Designing a nanobody against a Burkholderiales molybdate transport regulator

The surface this nanobody covers is a largely helical patch of a molybdate transport system regulatory protein from Burkholderiales, where aromatic and aliphatic side chains lie among charged ones. All structures and binding outcomes here are computed predictions, and none has been measured.

Target: MRGMVARSTPPLVKPKPAPKLAPKPSLKLRMRVTVGDIIAIGPGKIALLQALDETGSITAAAKSLDMSYRRAWLLIDELNRALKTPAVATAAGGAKGGGSALTDSGRALITLYRQIEDTALQAAKPEIRQLMKLLAT

Starting nanobody: ELQLVESGGGLVQAGGSLTVSCAASGDISGIVIMGWSRQAPGKERELVAEIFSDGGTNYADTVKGRFTISRDNAKNTLYLQMNSLKPEDTAMYYCAAPKYVREGYAEHWGQGTQVTVSG

Here is the predicted structure of the unmutated complex.
């Protein structure tokens, strides 16, 4: 019919697929300090301490981490028992119960943990660059 | 090692009330979570209520509004006040606290106290 009457249509500009953002590679160090079989200090406990510092309550800290209130309390208790001085203090409860707050030791712990991470990352920069070259991105 | 001894169970008519107690052999003021679980014959043990060291509480939906958990740190005792009891509440009731183990925590239980609701 019209088939080969060479009616050239304007070139169809196929829409290019919408550009996708390429996933950016990232490196996360997950340092764990163990005492026997217990992970005394690790990324989960440090994240919880940071969330407590930012939010001011265990309830809000747990929610920000998509963590149950029970789990948050057990992590805090395990951390406190592993330390010479508690990282989190429960205020002596008034009639309505007390609050929980990060101690000076808890703040120092966060700072030290992050400083160790940074020192390790800086020291391993050449190896990290080589590792990143192996990625398809 | 902490010992937990439940008491106060018994036979009660539907609609009645009962308080069960859990006496601890040591200081409970440092225990961040304590609770009650129950097990009916042929069923899995289920959490009933828990109380946290900040006074927060959590209840199973099946008992919310009818049961009240409390703790008295001076007496080293945990309580469960059970009101509006139903035959479905018939179970062995266990006091629980966390116990430190190699991999974090396990539940530590008492021997239980039987609650039987007739009606």
């Amino acid at each position: 019919m019209r088939g080969m009457v060479a009616r050239s249509t304007p070139p169809l500009v196929k829409p290019k697929p919408a550009p996708k953002l390429a996933p950016k590679p990232s490196l996360k160090l997950r340092m764990r300090v163990t005492v026997g079989d217990i992970i005394a200090i690790g990324p989960g406990k440090i994240a919880l301490l940071q969330a407590l510092d930012e939010t001011g309550s265990i309830t809000a800290a747990a929610k920000s981490l998509d963590m149950s209130y029970r789990r948050a309390w057990l992590l805090i208790d395990e951390l406190n028992r592993a330390l010479k001085t508690p990282a989190v203090a429960t205020a002596a409860g008034g009639a309505k119960g007390g609050g929980s707050a990060l101690t000076d030791s808890g703040r120092a712990l966060i700072t030290l943990y992050r400083q160790i991470e940074d020192t390790a990352l800086q020291a391993a920069k050449p190896e990290i660059r080589q590792l990143m070259k192996l990625l398809a991105t | 090692e902490l010992q937990l001894v439940e008491s106060g169970g018994g036979l009660v008519q539907a609609g009645g009330s009962l308080t069960v107690s859990c006496a601890a052999s040591g200081d409970i003021s440092g225990i961040v979570i304590m609770g009650w679980s129950r097990q009916a014959p042929g069923k899995e043990r289920e959490l009933v209520a828990e109380i946290f060291s900040d006074g927060g509480t959590n209840y199973a939906d099946t008992v919310k509004g009818r049961f009240t958990i409390s703790r008295d740190n001076a007496k080293n005792t945990l309580y469960l006040q059970m009101n509006s009891l139903k035959p479905e509440d018939t179970a062995m009731y266990y006091c629980a606290a966390p116990k430190y183990v190699r991999e974090g925590y396990a539940e530590h239980w008492g021997q239980g106290t039987q609650v039987t609701v007739s009606g």

Numbering is sequential along each chain and follows no antibody scheme. At the start, the binder's CDR1 and CDR2 loops gather around target Y69, R70 and W73, while CDR3 reaches across L74 and D77 to R81 and D37. Each round is compared with the best design so far, and substitutions carry forward only where stated.

1. Q: Binder E50 in CDR2 forms a salt bridge with target R70. In CDR3, Y100 hydrogen-bonds to target D77 and rests against R81, while R102 pairs with target D37. What does E50->W/Y100->I/R102->N do?
A: It is predicted to diminish binding. No reliable pose emerges, but removing the charges and hydroxyl behind those polar contacts is a likely cause.

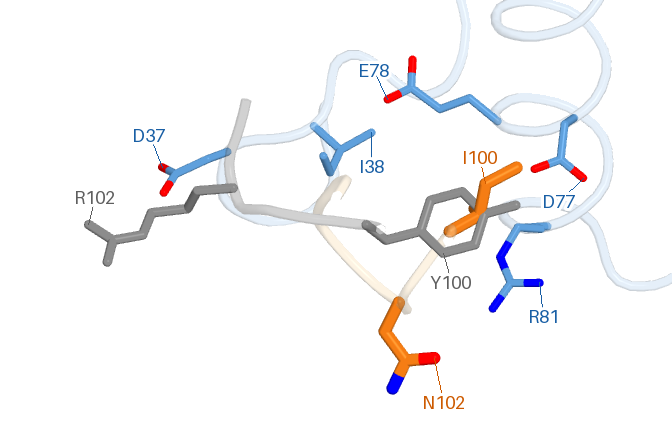
Y100->I/R102->N is overlaid on the earlier pose near target D37, D77 and R81, with old side chains gray, new ones orange and target residues blue. These views use one predicted model apiece and draw its polar contacts as dashes; a bond that most other predictions lack is treated as absent in the text.

2. Q: Binder E107 in CDR3 also forms a salt bridge with target R70. How does E107->D fare?
A: It is predicted to bind better and is carried forward. D107 keeps the bridge, binder E50 now also lies against R70, and binder Y100 reaches target L74, although R102 loses its bridge to target D37. The shorter acid may let the binder sit more snugly around R70.

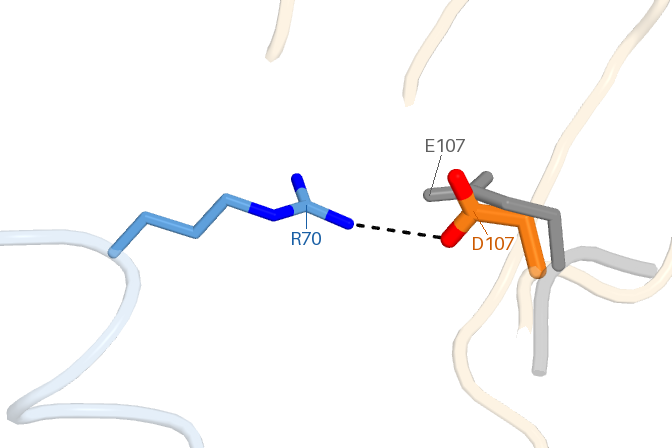
E107->D is shown beside target R70.

3. Q: In CDR3, P98 contacts target L74, R102 contacts target D37, and Y105 lies against target R70 and L74, hydrogen-bonding to R70. What follows from P98->Y/R102->P/Y105->R?
A: The modelled interaction gets weaker. In a shifted pose, Y98 still meets L74, P102 has no stable partner, and R105 only grazes target L74 and E78. Losing the ring at 105 may matter, though its effect is not isolated.

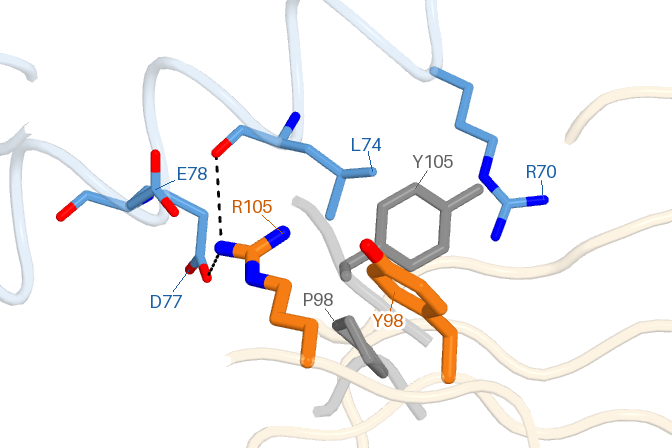
P98->Y/Y105->R appears with target R70, L74, D77 and E78.

4. Q: Binder I33 in CDR1 nestles among target R70, W73 and L74. D54 in CDR2 hydrogen-bonds to target Y69 and touches W73. What about I33->Y/D54->S?
A: By the model, this variant is far less likely to bind. Its placement is uncertain. Tyrosine may be too bulky for the isoleucine's space, or serine too short to reach Y69.

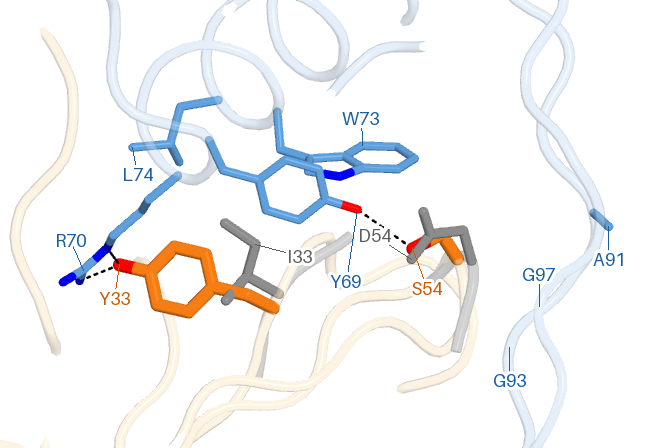
I33->Y/D54->S is drawn near target Y69, R70, W73 and L74.

5. Q: Binder V32 in CDR1 touches target W73 and D77. Binder Y100 spans target L74, D77, E78 and R81, with a hydrogen bond to D77. What is the effect of V32->H/Y100->R?
A: The pair is predicted to be strongly deleterious, and no dependable pose is found. Histidine may fit poorly against W73, and arginine could be repelled by R81 despite the nearby acids.

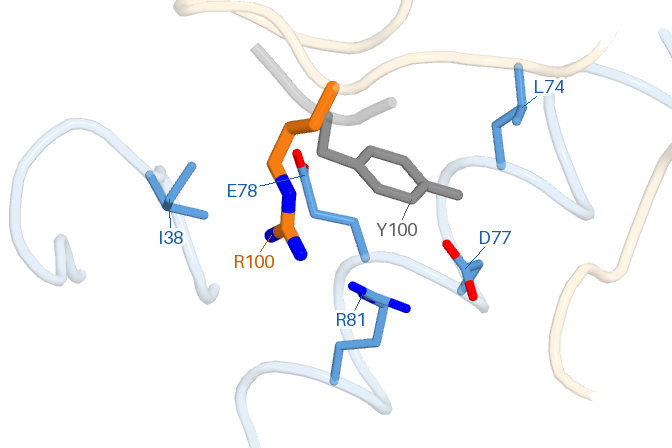
Y100->R is shown with target L74, D77, E78 and R81.

6. Q: Binder N58 in CDR2 has no lasting contact with the target. Does N58->D matter?
A: It is predicted to bind much worse. The complex cannot be modelled with confidence, and the old contacts do not explain the loss.

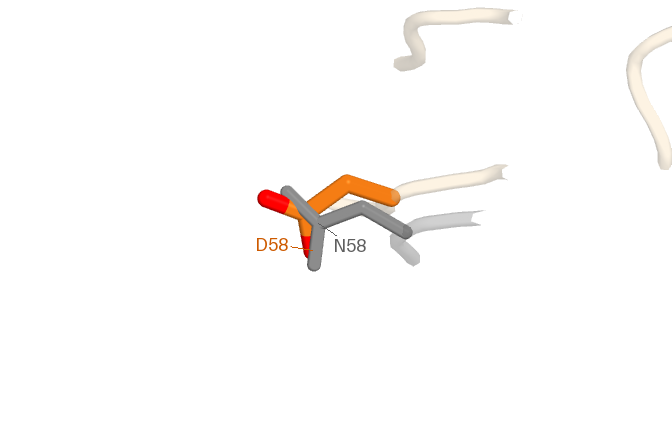
N58->D is shown with no target residue close enough to draw.

7. Q: Binder I33 contacts target R70, W73 and L74, and F52 in CDR2 lies against target Y69, R70 and W73. Binder Y105 meets target R70 and L74. How does I33->T/F52->W/Y105->D fare?
A: The modelled interaction gets much weaker, with no trustworthy pose. Threonine and aspartate offer less nonpolar surface to L74, and tryptophan may crowd its neighbours, so any of them could contribute.

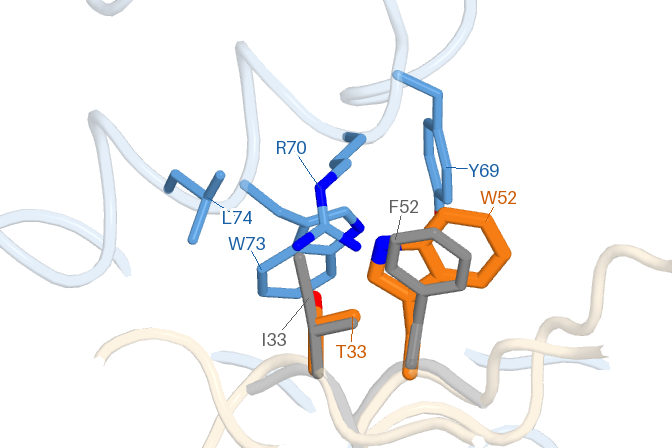
I33->T/F52->W is overlaid on the earlier pose beside target Y69, R70, W73 and L74.

8. Q: In CDR3, G104 brushes target E78, while Y105 hydrogen-bonds to target R70 and contacts L74. What does G104->T/Y105->F do?
A: It is predicted to diminish binding sharply, leaving the new contacts uncertain. Phenylalanine lacks the hydrogen-bonding hydroxyl, and threonine may prevent a loop shape that glycine allows.

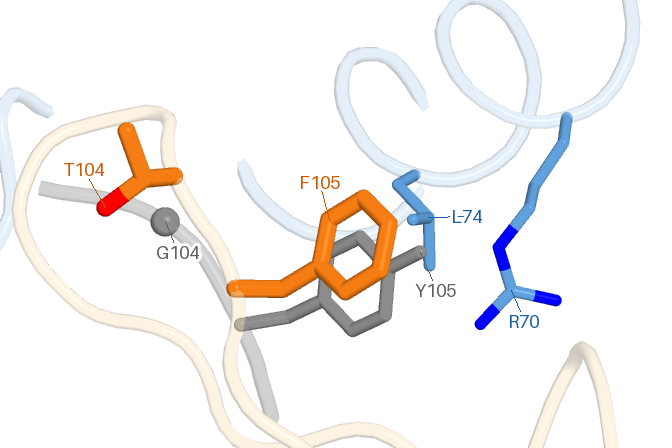
G104->T/Y105->F appears with target R70 and L74.

9. Q: Binder E50 lies along target R70 and pairs with its charge. What happens with E50->D?
A: The variant is predicted to bind worse and cannot be placed reliably. Since the charge is unchanged, this position probably needs glutamate's longer reach.

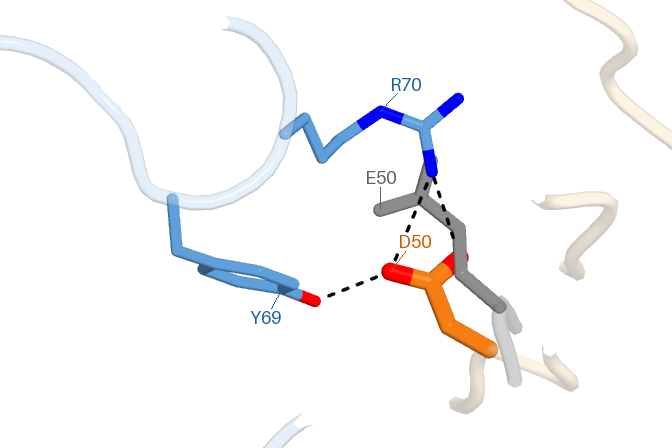
E50->D is drawn beside target Y69 and R70.

10. Q: Binder I28 in CDR1 has no stable target partner, and binder R102 touches target D37. What follows from I28->T/R102->P?
A: The pair is predicted to be deleterious. T28 remains unengaged and P102 only skims target I38. Binder D54 gains a backbone hydrogen bond with target G98, and binder Y105 bonds to target D77 and the L74 backbone. Losses may outweigh these gains: binder V32 leaves target W73, and binder Y100 gives up its L74 contact and D77 hydrogen bond.

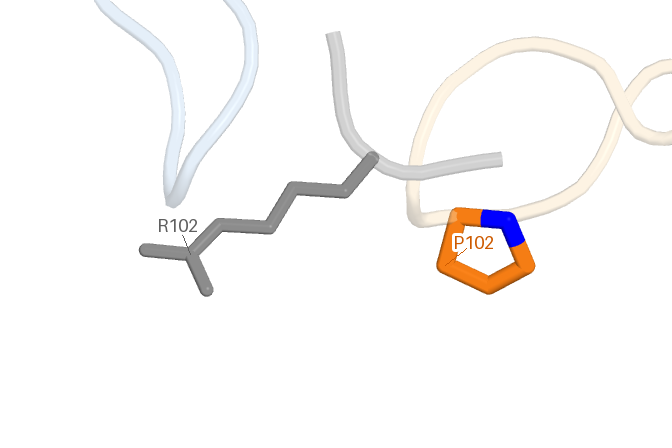
R102->P is shown with the old binder overlaid on the new pose and no target residue close enough to draw.

11. Q: Binder D54 hydrogen-bonds to target Y69 and rests against W73. How does D54->Y fare?
A: The model makes binding far less likely and gives no convincing pose. A large ring probably fits badly where the small acid sits beside these aromatics.

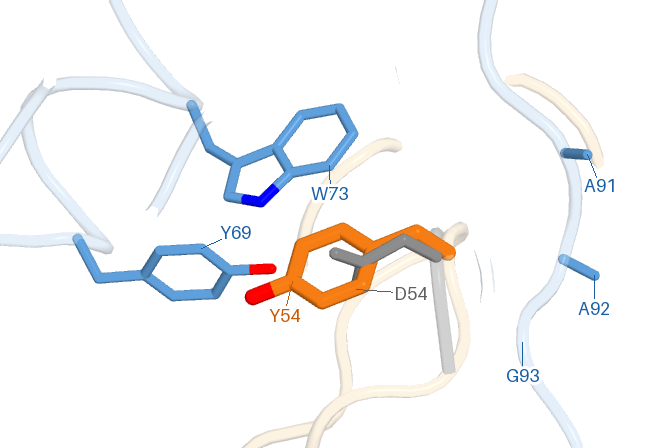
D54->Y is overlaid on the earlier pose near target Y69, W73 and A92.

12. Q: Binder S53 in CDR2 lightly touches target W73, A92 and G93, and V101 in CDR3 grazes target I38. What about S53->W/V101->W?
A: This pair is predicted to bind much worse. No pose is well defined, but one or both sites may lack room for tryptophan.

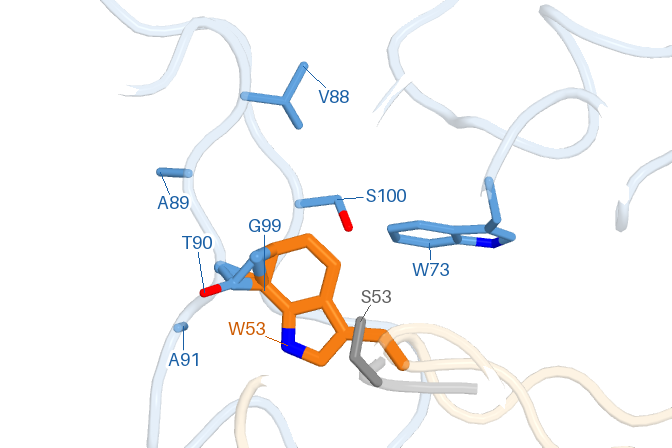
S53->W appears with target W73, T90, A91 and S100.

13. Q: Binder G56 in CDR2 makes no consistent target contact. What does G56->S do?
A: It is predicted to be neutral and is not kept. S56 touches and hydrogen-bonds to target Y69, and binder R102 regains its bridge to target D37. Binder D54 loses its own bond to Y69, however, and binder E50 and Y100 lose some packing, so the changes may cancel.

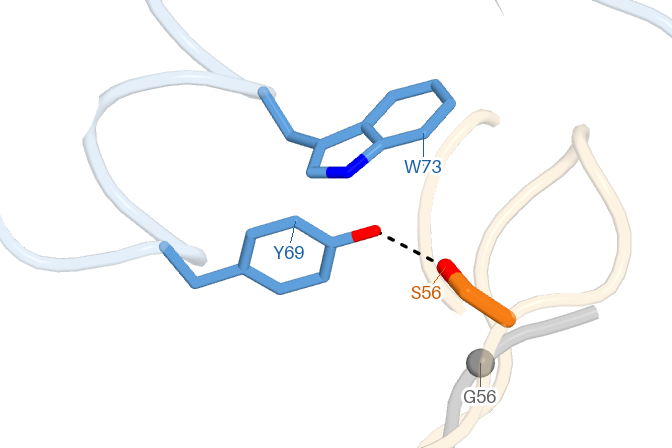
G56->S is shown beside target Y69 and W73.

14. Q: Binder F52 lies against target Y69, R70 and W73, and binder D107 pairs with R70. What is the effect of F52->Y/D107->S?
A: The modelled interaction gets weaker, and the pose becomes uncertain. Serine cannot form the salt bridge, a plausible cause, although the added hydroxyl at 52 could also interfere.

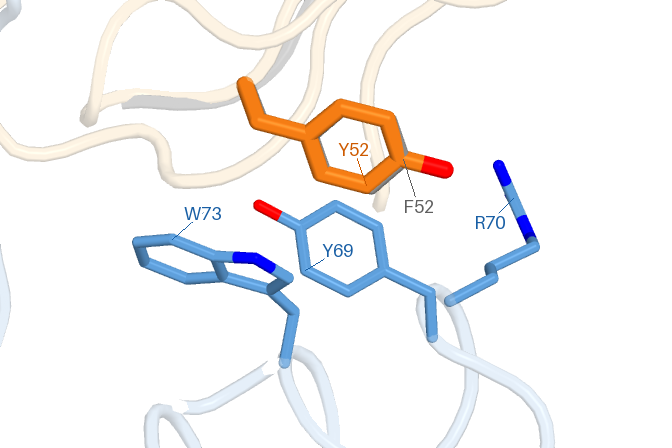
F52->Y is drawn with target Y69, R70 and W73.

15. Q: In CDR3, P98 rests on target L74, while A106 has no regular target contact. How does P98->V/A106->V fare?
A: It is predicted to boost binding and becomes the best design so far. V98 only brushes target R70 and V106 has no stable partner, but the pose shifts. Binder Y105 now hydrogen-bonds to target D77, binder E103 meets target I38, and binder D54 moves its hydrogen bond from target Y69 to W73. Binder V32 and I33 lose contact with D77 and W73, respectively. The benefit is probably indirect, through a reshaped CDR3.

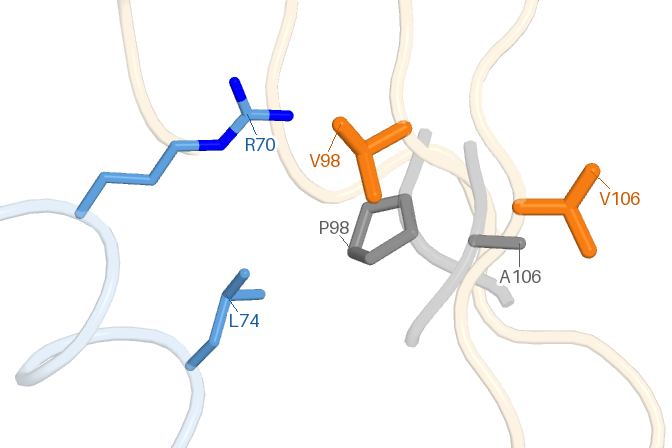
P98->V/A106->V appears with target R70 and L74.

16. Q: Binder I33 contacts target R70 and L74. Binder Y105 covers target L74, D77 and E78, hydrogen-bonding to D77 and the E78 backbone. What follows from I33->M/Y105->S?
A: The pair is predicted to be strongly deleterious, with no reliable pose. Serine probably cannot span the surface that tyrosine covers, and flexible methionine may fit less well than isoleucine.

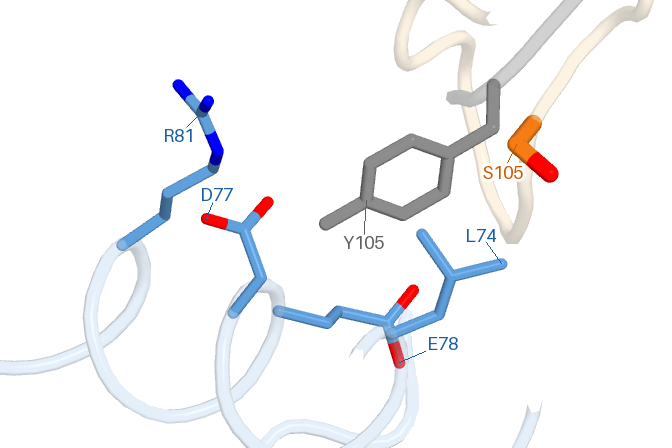
Y105->S is overlaid on the earlier pose near target L74, D77, E78 and R81.

17. Q: In the shifted pose, binder G56 still lacks a stable target contact. What does G56->S do here?
A: Predicted binding is about the same, and the substitution is not kept. S56 hydrogen-bonds to target Y69, perhaps gaining little over the bonds both could make with water.

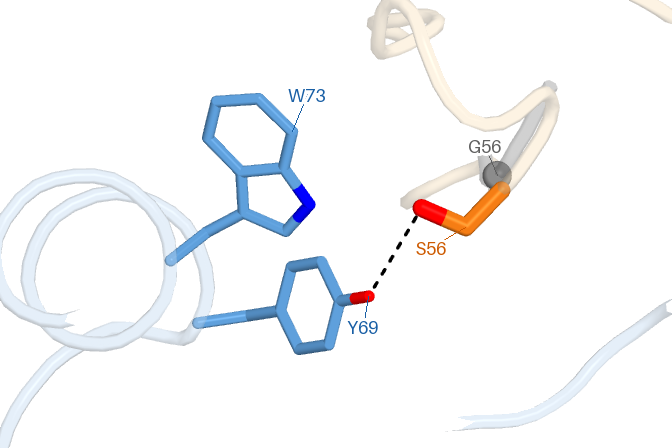
G56->S is drawn near target Y69 and W73.

18. Q: Binder G56 and N58 have no lasting target contacts, while E103 in CDR3 touches target I38. What about G56->S/N58->D/E103->N?
A: By the model, this variant is more likely to bind, and it is carried forward. S56 and D58 both lie against target Y69, S56 hydrogen-bonds to it, and N103 keeps the I38 contact. G56->S alone is predicted to be neutral, so the gain presumably needs one or both of its companions. The shifted pose or those accompanying changes may explain why D58 is tolerated here, unlike in round 6.

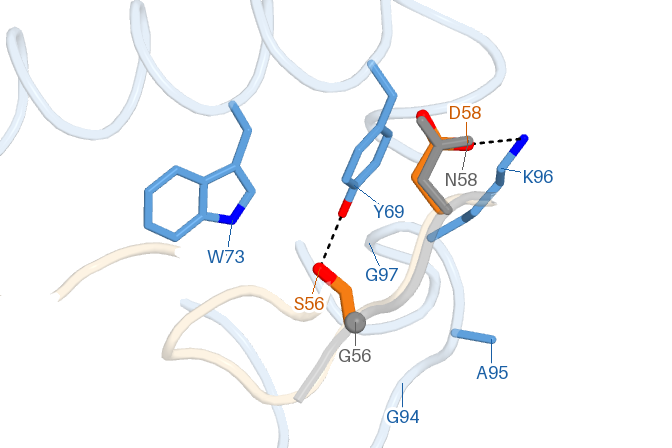
G56->S/N58->D is shown with target Y69, W73, K96 and G97.

The best design overall comes from round 18 and carries G56->S/N58->D/P98->V/E103->N/A106->V/E107->D. It is predicted to bind far better than the start, with moderate confidence in the modelled interface.

Final nanobody: ELQLVESGGGLVQAGGSLTVSCAASGDISGIVIMGWSRQAPGKERELVAEIFSDGSTDYADTVKGRFTISRDNAKNTLYLQMNSLKPEDTAMYYCAAVKYVRNGYVDHWGQGTQVTVSG

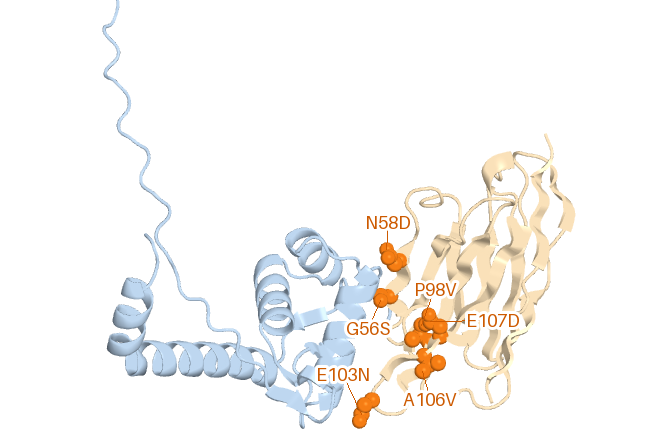
The whole final complex shows the target in pale blue and the binder in pale orange, with side chains that differ from the start as orange spheres.

The predictions favor a binder that meets target R70 with acids of suitable length, glutamate at 50 and aspartate at 107. They favor nonpolar V32, I33 and F52 against the patch formed by target Y69, R70, W73 and L74, and tyrosines at 100 and 105 toward target D77, E78 and R81. Most of those nonpolar and aromatic positions are varied only in combinations, so their individual importance is inferred. Small polar residues at binder 54, 56 and 58 suit target Y69 and W73 in the final pose, while the valines at 98 and 106 appear to help indirectly.

The predictions disfavor shortening binder E50, placing a large ring at 54, or introducing D58 alone in the earlier pose. They also disfavor combinations that remove an acid facing target R70, replace binder I33, Y100 or Y105, or add bulk at 52 and 53.